# A nanobody against a Butyricicoccus phage tail protein

The surface this nanobody covers on a phage tail protein from Butyricicoccus combines β-strands, neighbouring loops and a helical patch. All structures and binding changes described here are a computational model's predictions, not experimental observations.

Target sequence: MEKSPQLIINGIQLPFVSNDRYRGYEDELGIVETMADGSSVFEIQGMVWRVNYSCDKLPDDTLRALLPLLRRKQELSVAFVPEGETTMWSAVMFCDSLPTRPSVAFAKAGAPVWHNLAFTLREVYAHD

Starting nanobody: EVQLLESGGGLVQPGGSLRLSCAASGRTSSIYVMGWFRQAPGKGREFVATILWSDGSTYYGDSVKGRFTISRDNSKNTAYLQMNSLRAEDTAVYYCAARLEERVGGRRRVTDFYWGQGTQVTVSS

This is the structural model for those sequences.
Amino acid sequence: MEKSPQLIINGIQLPFVSNDRYRGYEDELGIVETMADGSSVFEIQGMVWRVNYSCDKLPDDTLRALLPLLRRKQELSVAFVPEGETTMWSAVMFCDSLPTRPSVAFAKAGAPVWHNLAFTLREVYAHD
Amino acid sequence: EVQLLESGGGLVQPGGSLRLSCAASGRTSSIYVMGWFRQAPGKGREFVATILWSDGSTYYGDSVKGRFTISRDNSKNTAYLQMNSLRAEDTAVYYCAARLEERVGGRRRVTDFYWGQGTQVTVSS
């Protein structure tokens, strides 16, 4: 049986990963301003979705389609399953962190398999 | 909901081509993604292809890449699957599927799949 999808970016379904590799959650978007007298003011702009994802094994086709999208600093159509939810939600997001370059190994049949992809996404515009 | 009506299935020789259509009705303005899955006798349902309704981005299953092409016509709320270079292992019932998007306050929720009734594709000599 096929597992329910967990994360889809611009129609590209990513491999289902364990709970320690995936987190979809809502976070406050705020800014801290330093005033002329040296004091700080915290101002909440609203709520944004965030997605943290890593996978150990990624097919070459999927990486070739996905990696340019993550690198281009562009708006992405993302469907994901948040913590505490059983259904997918969607948001327009961007990749705000792509800290590692995936490494490659070759499967028994010679096709490349990519390892150690990790990235984070943040909703472009706050909601609420 | 949305109701999905597949058409275009049939019998074809190996190496041949077919084009499947899936017309959507009902809440078609809320379509998020459409696509196809297939099920051969005695096997589970296998992902074939999807197309994102907003920008036409496509994604394919490994077994059909390079041979099948999914497309859409937004004015008709219809998705198409062009199947080329057909093989015996492509024999299956092909199901159209769609997910809708609905607004919940400032957030958006994606539904589970709505399914069509299926159309038979048979590839044999």

Numbering is sequential along each chain, with no antibody scheme applied. Each mutant is made from and compared with the running best, initially the starting nanobody.

## The CDR loops against the target's strands and N-terminal region

Is V104A in CDR3 expected to enhance or reduce affinity?

Result: It is expected to reduce it greatly. The binder's Val104 rests against target Trp89, and with alanine the nanobody cannot be placed reliably. A lone methyl group probably covers too little of the indole ring.

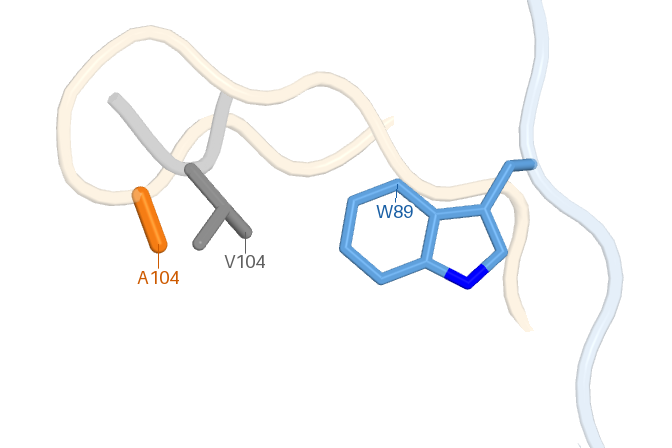
V104A overlaid on the earlier pose beside target Trp89, with the old side chain gray, the new one orange and the target blue. Here and below, any dashes link polar atoms that lie close in one sampled model; the text goes by what most predictions agree on, which may be fewer bonds.

How does Y32F in CDR1 affect affinity?

Result: Predicted affinity decreases. Phenylalanine keeps the tyrosine's packing against target Ala79 and Ser90 but lacks the hydroxyl that hydrogen-bonds to Ser77. Losing touch with that serine is the likely cost.

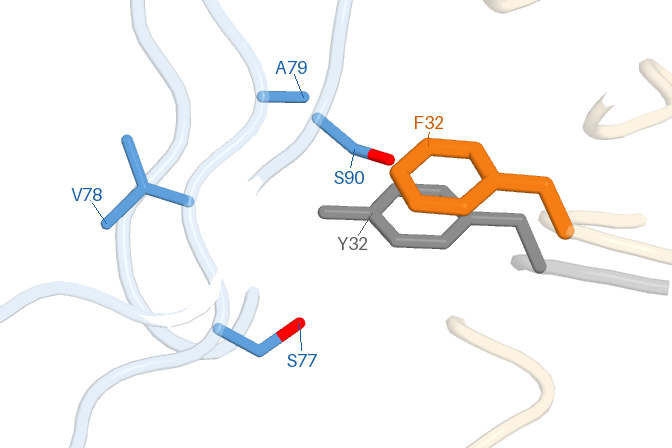
Y32F with target Ser77, Val78, Ala79 and Ser90.

Is L52V in CDR2 enhancing, neutral or detrimental?

Result: Detrimental, by prediction. The binder's Leu52 lies against target Asn10, while the mutant has no dependable binding mode. The shorter valine may not reach this loop.

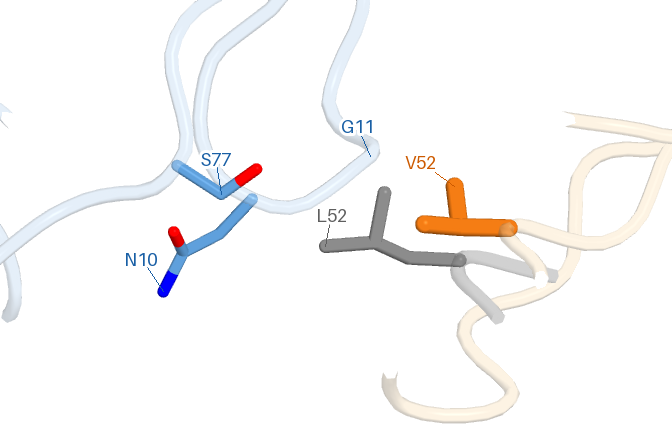
L52V with target Asn10, Gly11 and Ser77.

Would dropping the CDR3 mutation R108I mean missing a better binder?

Result: No, predicted binding declines. The binder's Arg108 makes a backbone-to-backbone hydrogen bond with target Ser90, and the mutant's placement is uncertain. Isoleucine could make the same bond, so this contact does not explain the loss.

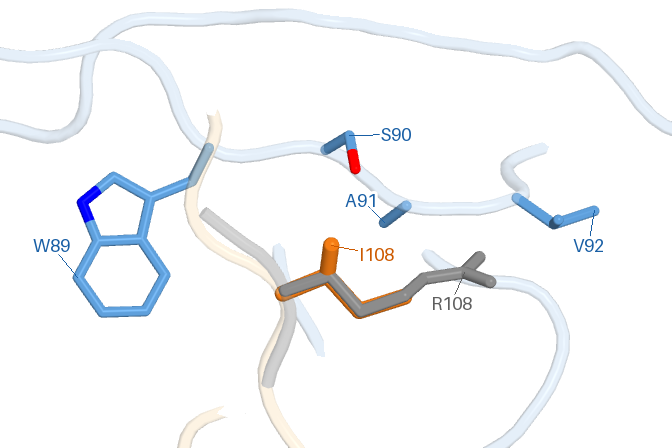
R108I with target Trp89, Ser90, Ala91 and Val92.

Should R99L in CDR3 be expected to raise or lower affinity?

Result: It is expected to raise it, and this mutant becomes the running best. The binder's Arg99 only grazes target Pro5 and Met88, whereas leucine packs against Ile8. These nonpolar surroundings plausibly suit a hydrocarbon better than a charge.

Elsewhere, binder Leu52 gains target Ser77, and binder Tyr59 gains a hydrogen bond to target Asn10 and contact with Leu69. Binder Tyr32 loses target Ala79 and Ser90, and binder Asp62 no longer sits near the like charge of target Asp61.

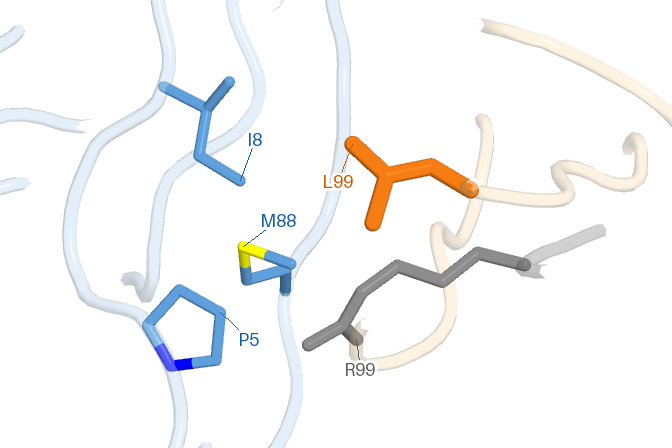
R99L with target Pro5, Ile8 and Met88.

With R99L carried forward, what does R107S in CDR3 do to affinity?

Result: Computed affinity falls sharply. The binder's Arg107 forms salt bridges with target Glu26 and Asp128, hydrogen-bonds to His127, and lies against Trp49, Trp89 and His127. Serine keeps only the Trp89 contact, suggesting that arginine's reach, charge or both matter.

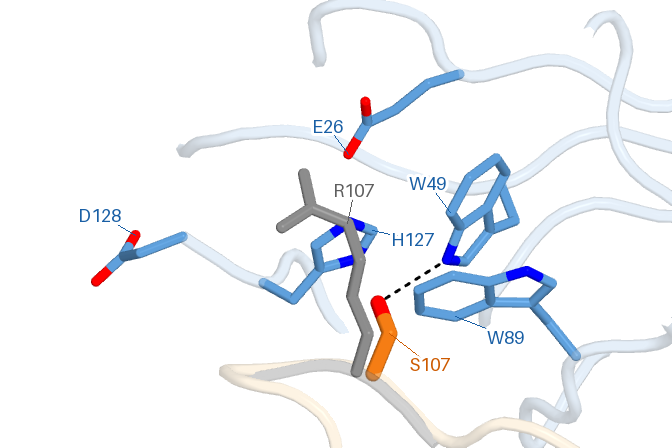
R107S with target Glu26, Trp49, Trp89, His127 and Asp128.

How should Y32V in CDR1 be classed: enhancing, neutral or detrimental?

Result: Strongly detrimental in the model. In the running best, Tyr32 leans on target Ser77; with valine, no convincing complex emerges. A small branched side chain probably cannot span the gap to the strand.

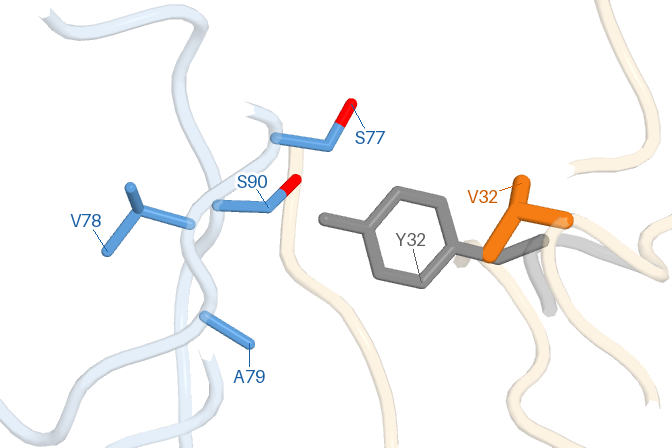
Y32V overlaid on the earlier pose, with target Ser77, Val78, Ala79 and Ser90.

Would a better binder be lost by setting aside R109E in CDR3?

Result: No, modelled binding declines steeply. The binder's Arg109 lies against target Trp89, and the mutant finds no reliable position. Aromatic faces generally favor cations over carboxylates, which may explain the cost of reversing the charge.

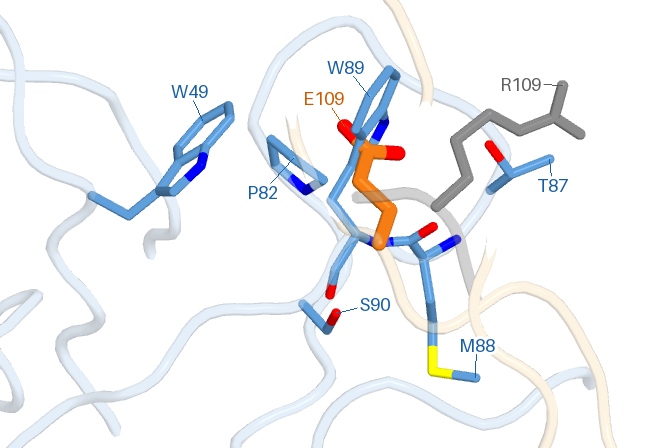
R109E overlaid on the earlier pose, with target residues including Trp49, Thr87 and Trp89.

Is L52N in CDR2 expected to strengthen or weaken binding?

Result: It is expected to weaken it greatly. The binder's Leu52 now touches target Asn10 and Ser77, but asparagine leaves the docking uncertain. Although both neighbours are polar, they appear to prefer leucine's nonpolar bulk to a small amide.

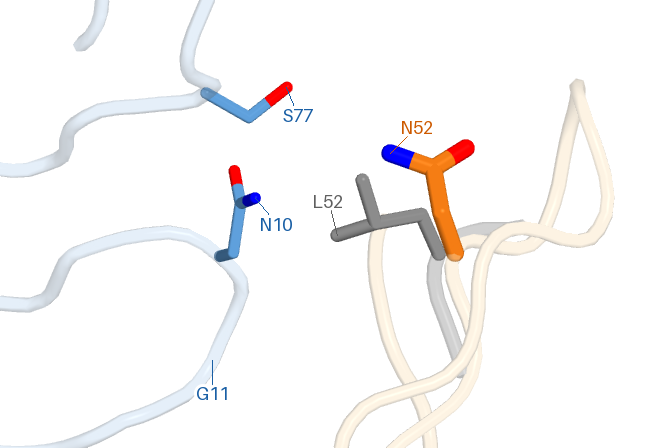
L52N overlaid on the earlier pose, with target Asn10, Gly11 and Ser77.

What effect does Y32R in CDR1 have on affinity?

Result: Predicted affinity drops substantially. The ring that meets target Ser77 is gone, and no trustworthy arrangement takes its place. Arginine is long but flexible and charged, so length alone seems insufficient here.

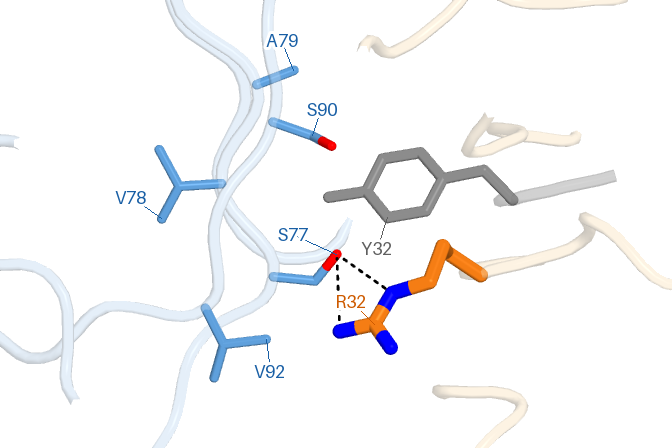
Y32R with target Ser77, Val78, Ala79, Ser90 and Val92.

## Around target Ser90 and the helical patch

Does E101L in CDR3 count as enhancing, neutral or detrimental?

Result: It is predicted to be highly detrimental. The binder's Glu101 hydrogen-bonds to target Ser90. Leucine's side chain cannot do so, which may be why the mutant lacks a well-defined binding mode.

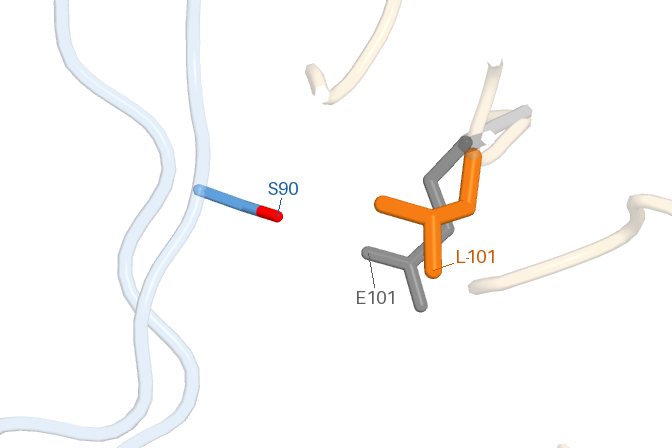
E101L overlaid on the earlier pose, with target Ser90.

Would leaving out Y59L in CDR2 mean overlooking a better binder?

Result: No, it is predicted to bind about the same, and the running best keeps Tyr59. Tyrosine hydrogen-bonds to target Asn10 and touches Leu69, while leucine settles against target Ile12, Ala65 and Leu69. Binder Tyr32 regains target Ser90, but binder Arg107 loses target His127 and Asp128. The added packing may offset the lost polar contacts.

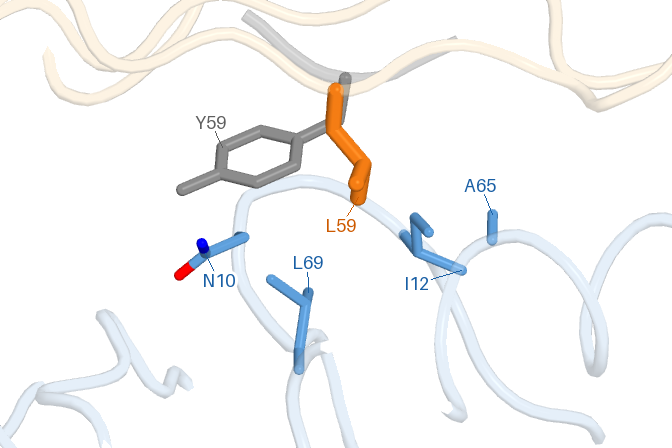
Y59L with target Asn10, Ile12, Ala65 and Leu69.

Is E101D in CDR3 expected to enhance or reduce affinity?

Result: A large reduction is expected. Aspartate keeps the charge, yet the complex cannot be modelled with confidence. Being one methylene shorter, it may miss glutamate's hydrogen bond to target Ser90.

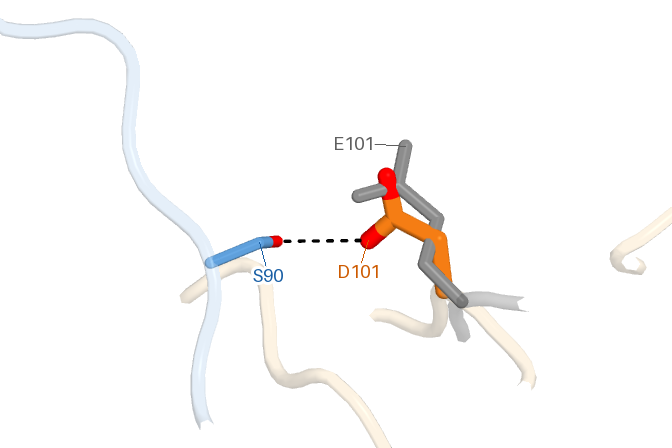
E101D with target Ser90.

How does affinity respond to V110P in CDR3?

Result: Computed affinity decreases greatly. The binder's Val110 nestles against target Ala79, Met88 and Ser90 and pairs its backbone with that of Met88. The mutant has no reliable placement. Proline lacks an amide hydrogen and constrains the chain, so it probably disrupts this pairing.

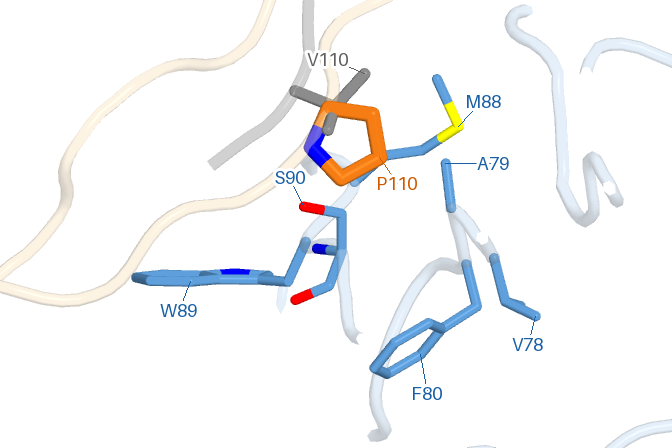
V110P overlaid on the earlier pose, with target residues including Ala79, Met88 and Ser90.

Is E101F in CDR3 best called enhancing, neutral or detrimental?

Result: Severely detrimental, according to the prediction. A bulky ring replaces the carboxylate that bonds to target Ser90, and the nanobody's position becomes doubtful. Extra nonpolar surface apparently cannot replace that bond.

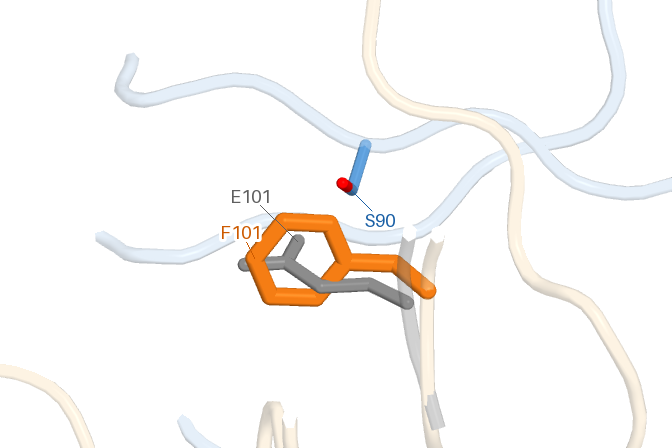
E101F with target Ser90.

Would skipping E101R in CDR3 mean passing over a better binder?

Result: No, predicted binding is far weaker, with no credible docking. Arginine is longer, positive and a hydrogen-bond donor, so it probably cannot take over glutamate's role as an acceptor for target Ser90.

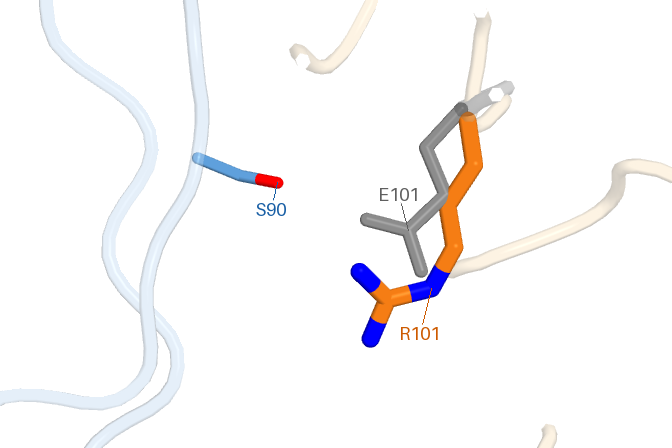
E101R overlaid on the earlier pose, with target Ser90.

## Around target Asn10 and Ser77

Should L52Y in CDR2 be expected to raise or lower affinity?

Result: It is expected to lower it. Tyrosine keeps leucine's contacts with target Asn10 and Ser77 and adds a hydrogen bond to the Gly11 backbone. Binder Tyr32 gains target Ser90, binder Phe47 gains target Gly11, and binder Val110 trades target Ala79 for Trp89. These contacts do not readily explain the decline.

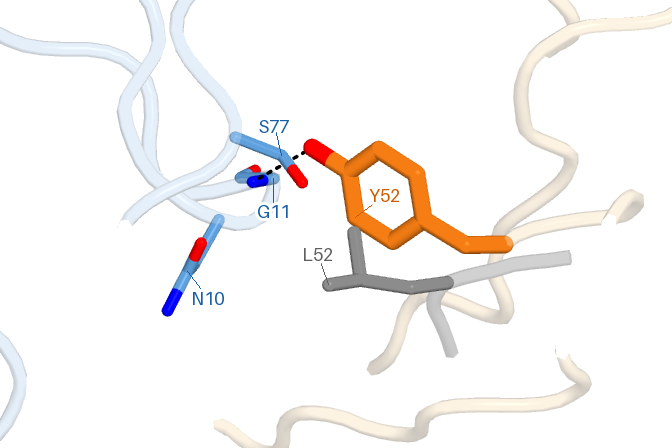
L52Y with target Asn10, Gly11 and Ser77.

What does Y32W in CDR1 do to affinity?

Result: Predicted affinity increases, and this mutant becomes the running best. Where tyrosine meets only target Ser77, tryptophan spreads across Ser77, Val78, Ala79 and Ser90. Its broad indole likely covers the strands more fully.

Elsewhere, binder Asp62 and Ser63 gain backbone hydrogen bonds to target Asp61, although the two aspartates' like charges are close again. Binder Arg107 loses its salt bridge with target Asp128.

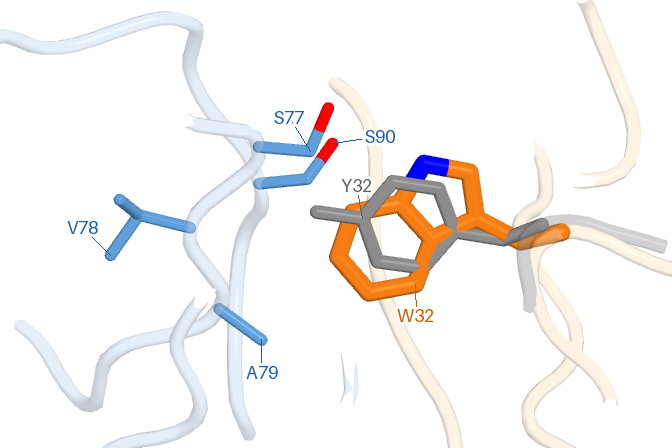
Y32W with target Ser77, Val78, Ala79 and Ser90.

## The whole interface

The best design overall carries R99L and Y32W. It is predicted to bind far better than the starting nanobody, with moderate confidence in the modelled interface.

Final nanobody: EVQLLESGGGLVQPGGSLRLSCAASGRTSSIWVMGWFRQAPGKGREFVATILWSDGSTYYGDSVKGRFTISRDNSKNTAYLQMNSLRAEDTAVYYCAALLEERVGGRRRVTDFYWGQGTQVTVSS

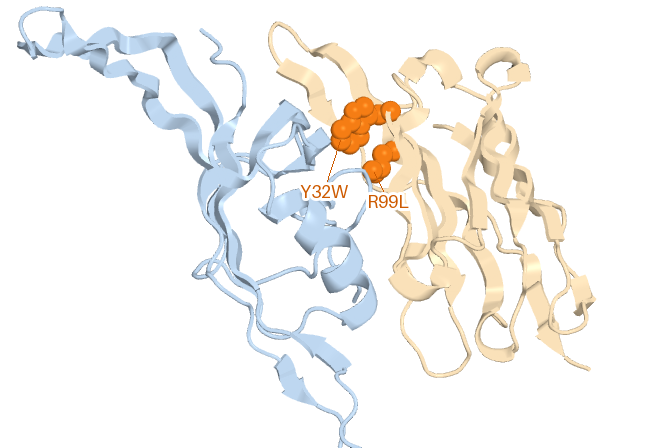
The final complex, with the target pale blue, the binder pale orange, and the R99L and Y32W side chains as orange spheres.

What does this target want from a binder?

The predictions favor a broad aromatic side chain at binder position 32, covering the target's strands, and a nonpolar leucine at 99 against target Ile8. Leucine also suits binder position 52 better than the smaller, polar or aromatic alternatives tried, while 59 accepts tyrosine or leucine.

Along target Met88 to Ser90, CDR3 carries much of the modelled interface. Here the predictions favor the binder's Glu101 as a hydrogen-bond acceptor with enough reach, Val104 and Val110 for nonpolar packing, and arginines at 107 to 109, with backbone pairing at 108 and 110. Binder Arg107 contacts only target Trp89 in the final model, so its earlier salt bridges deserve caution.

The predictions argue against shortening binder side chains 104 and 107, placing isoleucine at 108 or proline at 110, reversing the charge at 109, or replacing Glu101, even with aspartate.